Nanobody changes against a DUF1902 domain protein from Pelistega

The target, a DUF1902 domain-containing protein from Pelistega: MFKYRVGLPFWRSLARMGITLSVMIEVLHDNEANVFVVTSPNLHGLIVEASDIKALLHEIHSSIDELLYEELSHQVNVNIKIAGVAYV

The starting binder, a 120-residue nanobody: EVQLVESGGGLVQAGGSLRLSCAASGFTFKIPNMTWYRQAPGKEREWVAAITRSGYTNYADSVKGRFTISRDNSKNTVYLQMNSLKPEDTAVYYCNVATLSPGYTRYSYWGQGTQVTVSS

A model of the two together, with the target as the first chain:
């Protein structure tokens, strides 16, 4: 399956043609604050926080969908890849 | 009734500073994330900065090092300190709150916007 990373040349045009986009995420688990924080190196507006994994997953998907809709005015197919996990 | 009210916009010379505020009211639960967007005439809305409930921040590359987002949870208010302003920062600035409700339905709330104009 061909996937094209958000942020690479022509990514908006390829997405509008129906190509699946790839979004990388980085997950931070803060043990003292008891939260998970997710950011993305290639979808820069993505920042979500939740203390529950189920809520975190819903926030990630919802946030990605909204950010990409704001960029494209078009619903797109997205594949999410974990780029890294960190603990503090 | 949920309301977000932006304030602090105005006209400023390039190199100057402004501090925007976004006051949130009508929420019956903790506000997890607060986000600033901006939209210049004839352009698409652009994400600027966000802060989580616990204080984690992220910034668009175009504003890193110049803008600082902060929050005062006791007032349900988020601030955007804008330093070293450039004419390219001219836009209407909007604050946004997105949250989950019971059943994992996501709600998104927007303010009316505040105009920032940076003269050269």
């Amino acid at each position: 399956m061909f996937k094209y990373r958000v942020g690479l040349p022509f990514w908006r045009s390829l997405a509008r043609m129906g190509i699946t986009l790839s979004v990388m995420i980085e997950v931070l688990h803060d043990n003292e604050a008891n939260v998970f924080v997710v950011t993305s190196p290639n979808l820069h507006g993505l920042i979500v926080e939740a203390s529950d994994i189920k809520a975190l997953l819903h926030e990630i998907h919802s946030s990605i969908d909204e950010l990409l809709y704001e960029e494209l005015s078009h619903q797109v197919n997205v594949n999410i890849k974990i780029a890294g996990v960190a603990y503090v | 009734e949920v309301q977000l009210v932006e304030s602090g916009g105005g006209l400023v010379q390039a190199g100057g500073s402004l501090r925007l505020s976004c006051a949130a009211s009508g929420f019956t639960f903790k506000i997890p994330n607060m986000t600033w967007y901006r939209q210049a005439p004839g352009k698409e809305r652009e994400w600027v900065a966000a802060i989580t409930r616990s204080g984690y921040t992220n910034y668009a590359d175009s504003v890193k090092g110049r803008f600082t987002i902060s929050r005062d949870n006791s007032k349900n208010t988020v601030y955007l300190q804008m330093n070293s302003l450039k004419p390219e920062d001219t836009a209407v600035y909007y604050c946004n709150v997105a949250t989950l409700s019971p059943g994992y339905t996501r709600y998104s709330y927007w303010g009316q916007g505040t105009q920032v104009t940076v003269s050269s």

The target's site spans strand residues including L28, D30, V37, T39, I47 and E49, loop residues including H44, G45 and D52, and a helical surface bearing A55, H58, E59, S63, E66 and E70. Every structure and outcome here is a computer prediction, not a laboratory measurement. Numbering runs sequentially along each chain, without an antibody scheme. Changes are always in the binder, and each mutant is made from the running best, initially the starting design.

Is predicted binding gained or reduced with R to Y at position 106? This CDR3 arginine forms salt bridges with target E59 and E66 and lies against target S62.

Reduced, and the mutant has no reliable pose. Tyrosine carries no positive charge, which this acidic surface probably needs.

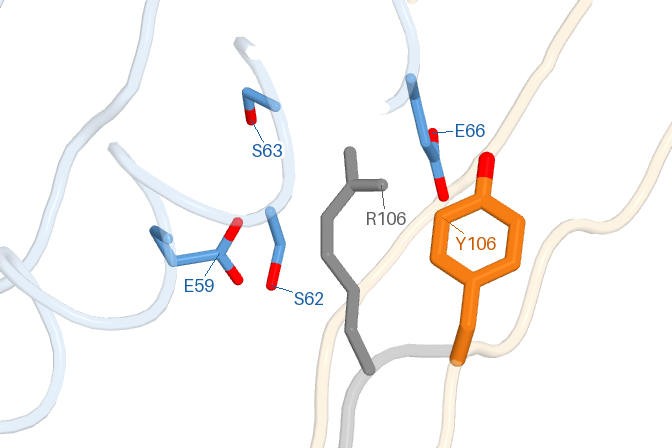
R to Y at position 106 near target E59, S62 and E66, with the old side chain gray, the new one orange and target residues blue. The close-ups each come from a single predicted structure, whose polar contacts are dashed; the text counts only contacts that most of the models share.

Could T to E at position 52 and L to Y at 100 boost predicted binding? In CDR2, T52 rests on target I47 and hydrogen-bonds to target E49. In CDR3, L100 leans on target E59.

No, they likely reduce it greatly, and no clear pose emerges. A glutamate beside target E49 would be repelled, though the bulky tyrosine may share the blame.

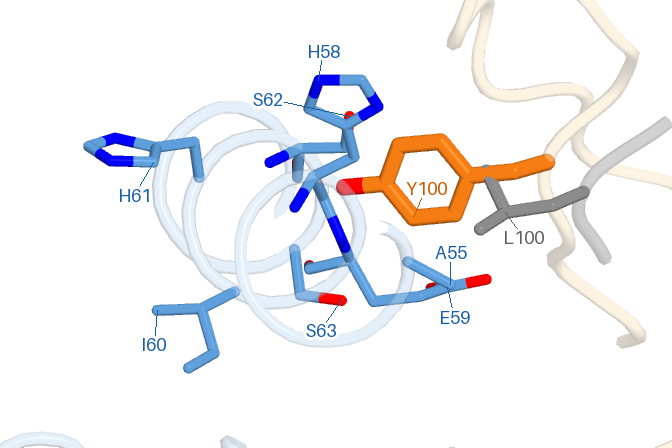
L to Y at position 100 near target H58, E59 and S62.

How would you rate S to G at position 54, N to L at 58, L to M at 100 and Y to P at 104 for predicted affinity? Binder S54 hydrogen-bonds to target E49, and binder N58 to the backbone of target H44. Binder L100 and Y104 touch target E59 and H58, respectively.

Negative, most likely, with the pose uncertain. Losing polar side chains in CDR2 could matter, as could constraining CDR3 with proline.

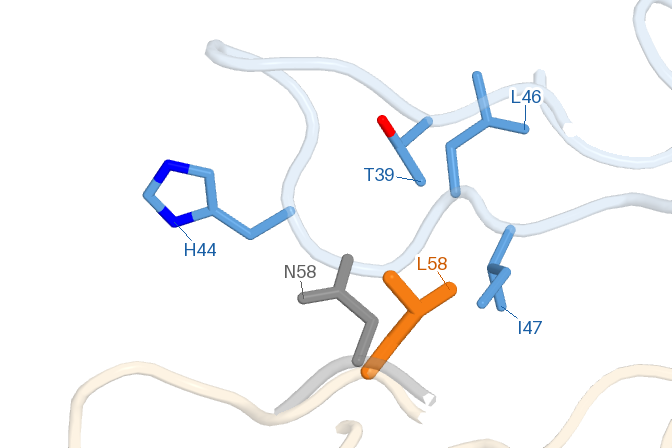
N to L at position 58 near target T39, H44 and I47.

Would a mutant with S to A at position 54, T to A at 57, R to Y at 106 and S to R at 108 be expected to beat the running best? Binder S54 and R106 hold target glutamates, while binder T57 grazes target I47 and binder S108 grazes target E66.

Probably not; it would fall far short, without a dependable pose. The tyrosine is already unfavorable alone, and losing the serine hydroxyl at 54 may add to the cost.

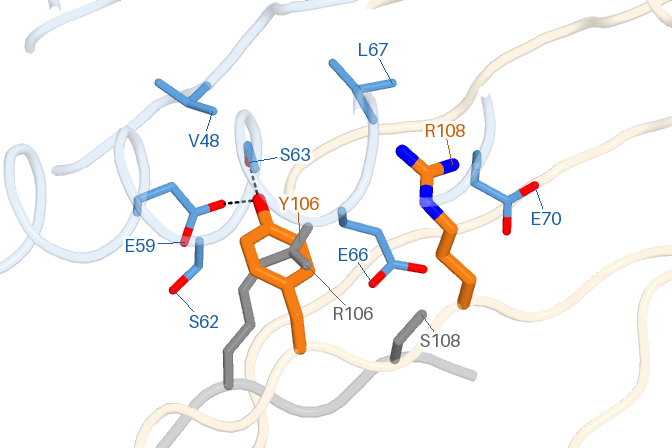
R to Y at position 106 and S to R at 108 near target E59, E66 and E70.

Is predicted binding gained or reduced with N to D at position 58, L to R at 100, Y to H at 107 and S to K at 108? Binder N58 bonds to the target H44 backbone, L100 meets target E59, Y107 has no lasting contact and S108 skims target E66.

Gained, and this becomes the running best. Binder R100 forms a salt bridge with target E59 and a hydrogen bond with target S62, and K108 pairs with target E70. Binder D58 rests on target T39, A50 now meets target I47, and H107 stays free. Charge matching plausibly outweighs some lost CDR3 packing, but no change is isolated.

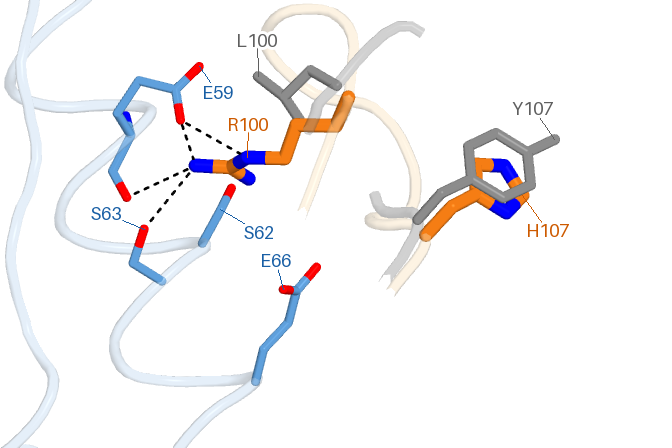
L to R at position 100 and Y to H at 107 near target E59, S62 and E66.

Could D to S at position 58 and Y to Q at 104 boost predicted binding? Binder D58 sits against target T39, and Y104 now only brushes target H58.

No, binding likely stays level, so neither is kept. The serine grazes target T39 and I47, and the glutamine finds no steady partner. Neither old side chain seems essential here.

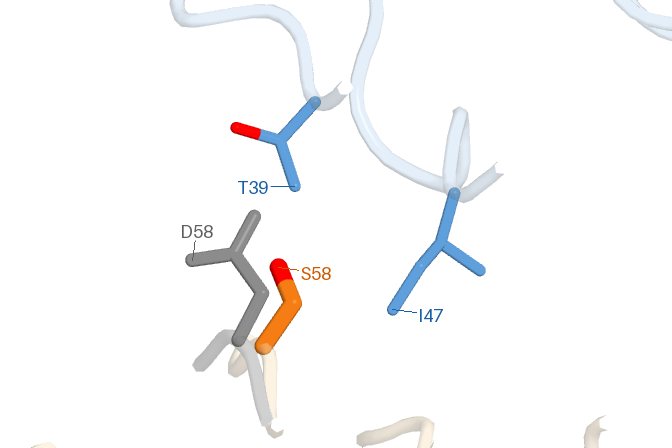
D to S at position 58 near target T39 and I47.

Are S to R at position 54 and Y to L at 56 positive, negative or null for predicted affinity? Binder S54 bonds to target E49. Its CDR2 neighbor Y56 covers target L28 and V37 and hydrogen-bonds to target D30.

Strongly negative, most likely, with no trustworthy pose. Leucine lacks both ring and hydroxyl, and arginine may be too large despite its suitable charge.

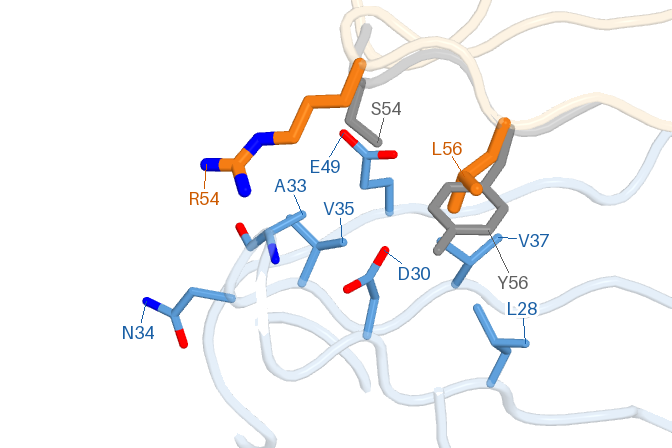
Y to L at position 56 and S to R at 54 near target L28, D30, V37 and E49.

Would Y to T at position 56 with R to D at 100 be expected to beat the running best? Binder Y56 contacts target L28, D30 and V37, and R100 pairs with target E59.

Probably not; it would fall far behind, and its placement is unresolved. Threonine is probably too short to cover the patch, while aspartate sets like charges together.

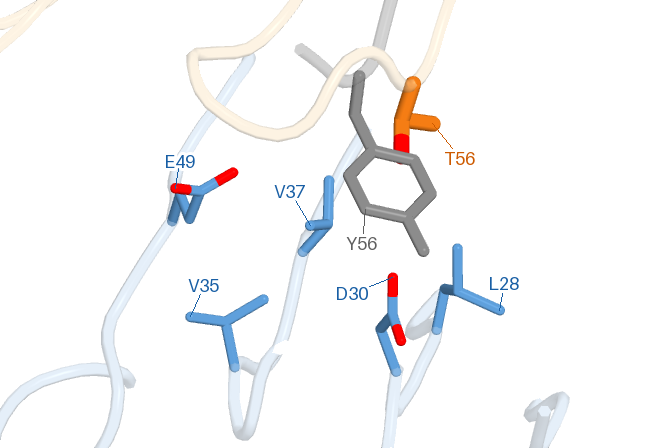
Y to T at position 56 near target L28, D30 and V37.

Is predicted binding gained or reduced with Y to F at position 56, R to L at 100, G to S at 103 and K to Y at 108? Binder Y56 and the G103 backbone hydrogen-bond to target D30 and H58, respectively, while R100 and K108 pair with target E59 and E70.

Reduced. Binder F56 still covers target L28 and V37, and Y108 leans on target E66, but all those polar links disappear, as does the bridge from binder R106 to target E66. Packing apparently cannot replace them.

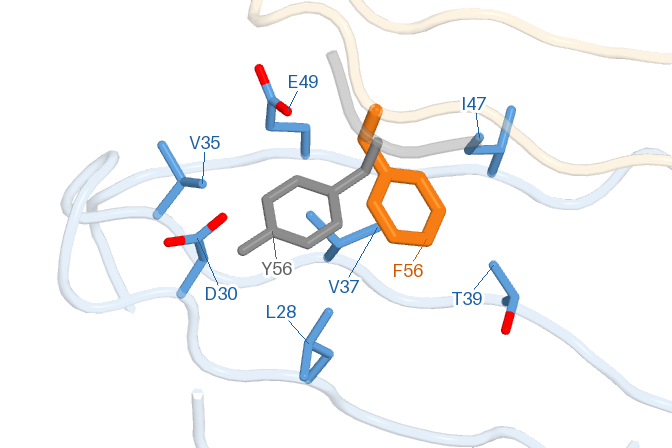
Y to F at position 56 near target L28, D30, V37 and I47.

Could A to L at position 50 boost predicted binding? This CDR2 alanine lies against target I47.

No, it likely reduces binding sharply, leaving no convincing pose. There is probably too little room for leucine.

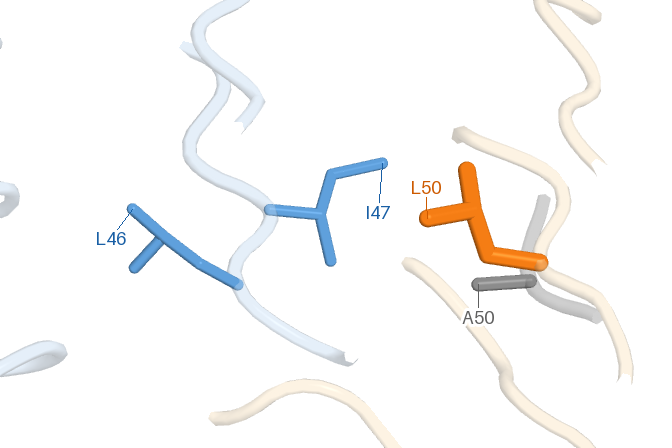
A to L at position 50 near target L46 and I47.

How would you rate N to I at position 33 for predicted affinity? This CDR1 asparagine hydrogen-bonds to the backbone of target I47.

Strongly positive, most likely, and it joins the running best. Isoleucine nestles against target I47 and V48, while binder R53 and R100 gain hydrogen bonds to target E49 and H58, respectively. Burying nonpolar surface seems worth more here than the asparagine's bond.

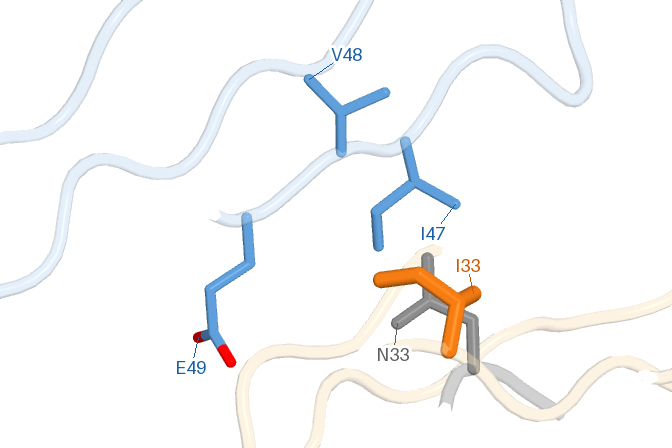
N to I at position 33 near target I47, V48 and E49.

Would I to N at position 33 with R to L at 100 be expected to beat the running best? Binder I33 touches target I47 and V48, and R100 engages target H58, E59 and S62.

Probably not; it would fall far short. Asparagine regains its backbone bond, and leucine touches target H58 and E59 without a salt bridge. Undoing the isoleucine could explain much of this, so the arginine's share is unclear.

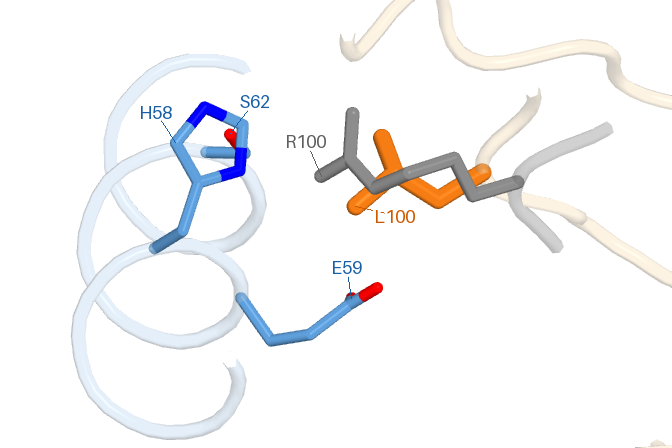
R to L at position 100 near target H58, E59 and S62.

Is predicted binding gained or reduced with I to T at position 33, S to F at 54, T to L at 57 and D to E at 58? Binder I33 and, lightly, T57 touch target I47, S54 bonds to target E49, and binder D58 meets target T39.

Greatly reduced, with no settled pose. Less nonpolar bulk at 33 and a ring replacing the hydroxyl at 54 are both plausible causes.

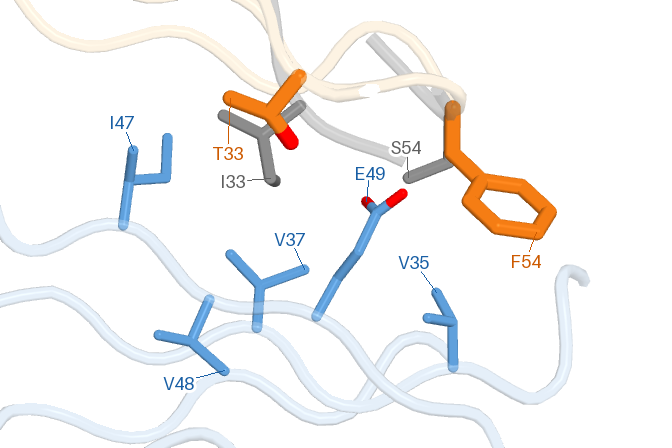
S to F at position 54 and I to T at 33 near target I47, V48 and E49.

Could P to I at position 32 and G to Y at 55 boost predicted binding? In CDR1, P32 just reaches target E49, while G55 in CDR2 has no regular contact.

Yes, they likely do, and both enter the running best. Binder I32 lies against target E49, while Y55 stays clear. Binder R100 trades its hydrogen bonds to target H58 and S62 for one to the target E49 backbone, R53 loses its bond, and Y104 gains one to target D52. Closer packing may help, but neither change is tested alone.

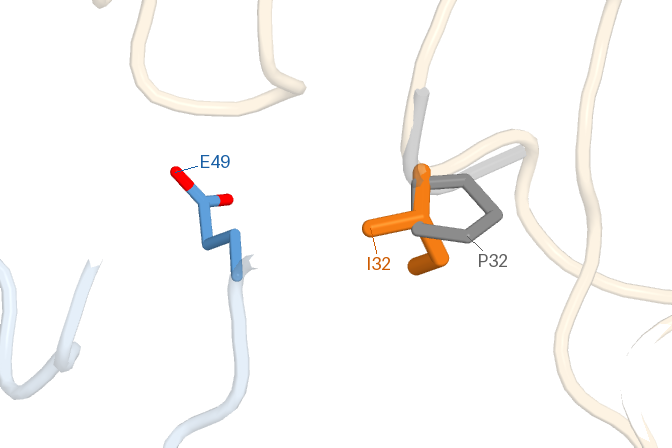
P to I at position 32 beside target E49.

Are S to F at position 54, Y to V at 56, and R to K at both 100 and 106 positive, negative or null for predicted affinity? Binder S54 and Y56 bond to target E49 and D30, while the arginines pair with target E59 and E66.

Strongly negative, most likely, and the pose is in doubt. The lysines preserve charge, which casts suspicion on the CDR2 changes, though arginine's shape may also matter.

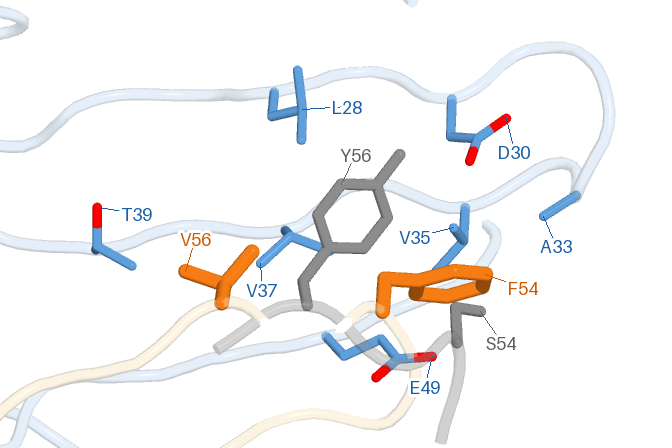
Y to V at position 56 and S to F at 54 near target L28, D30, V37 and E49.

Would I to N at position 33, D to N at 58, R to L at 100 and Y to G at 104 be expected to beat the running best? Binder I33 and, faintly, D58 touch target I47. Binder R100 holds target E49 and E59, and Y104 spans target D52, K54, A55 and H58.

Probably not; it would trail badly. Both asparagines contact target I47, but leucine and glycine only skim the helix, and binder I32 and A50 lose their packing. Both sides of the interface appear to loosen.

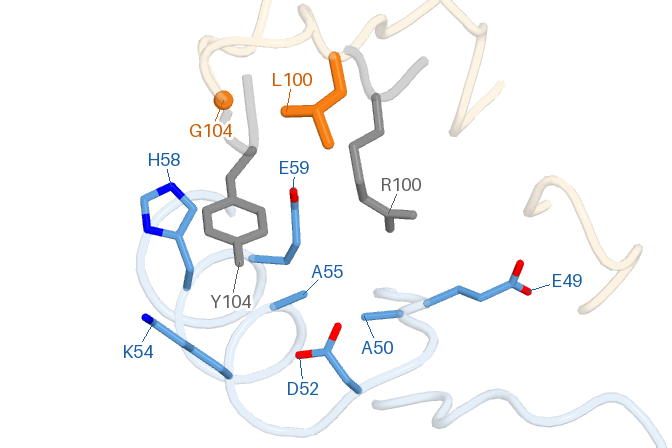
Y to G at position 104 and R to L at 100 near target E49, D52, H58 and E59.

Is predicted binding gained or reduced with Y to L at position 104? The tyrosine hydrogen-bonds to target D52 and lies along target K54, A55 and H58.

Neither; it is about unchanged, and tyrosine stays. Leucine touches target A55 and H58 and bonds to the latter through its backbone, which may compensate.

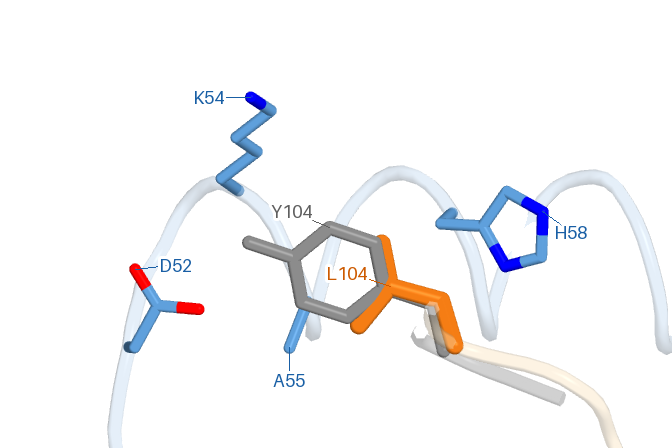
Y to L at position 104 near target D52, K54, A55 and H58.

The overall best carries I32, I33, Y55, D58, R100, H107 and K108. It has a confidently modelled interface and is predicted to bind far better than the start.

Its sequence: EVQLVESGGGLVQAGGSLRLSCAASGFTFKIIIMTWYRQAPGKEREWVAAITRSYYTDYADSVKGRFTISRDNSKNTVYLQMNSLKPEDTAVYYCNVATRSPGYTRHKYWGQGTQVTVSS

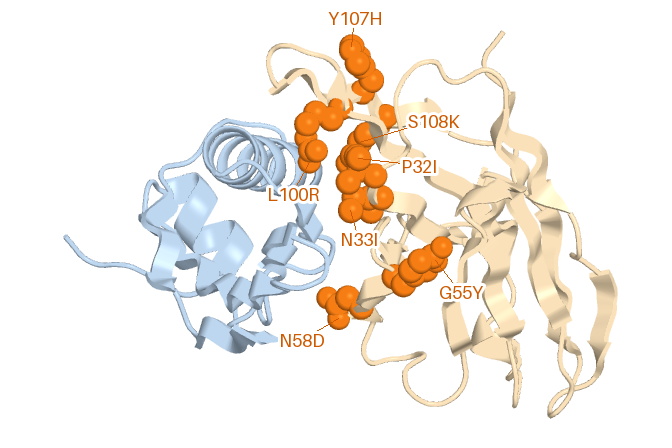
The final complex, with the target pale blue, the binder pale orange and side chains that differ from the start as orange spheres.

So what does this target want? Around target I47, the predictions favor nonpolar isoleucine at binder position 33 and a small residue at 50, the best-supported choices because each position is tested alone. They also favor keeping the small hydroxyl side chains of binder T52 and S54 at target E49, perhaps with I32 alongside, and binder Y56 over target L28, D30 and V37.

Facing target E59 and E66, they favor positive charge: arginine at binder 106 and, on evidence from combined changes, arginine at 100 and lysine at 108. Binder positions 58 and 104 allow some variety. The predictions argue against bulk at binder 50 or 54, acidic side chains opposite the target's glutamates, and giving up the ring at 56 or the charges in CDR3.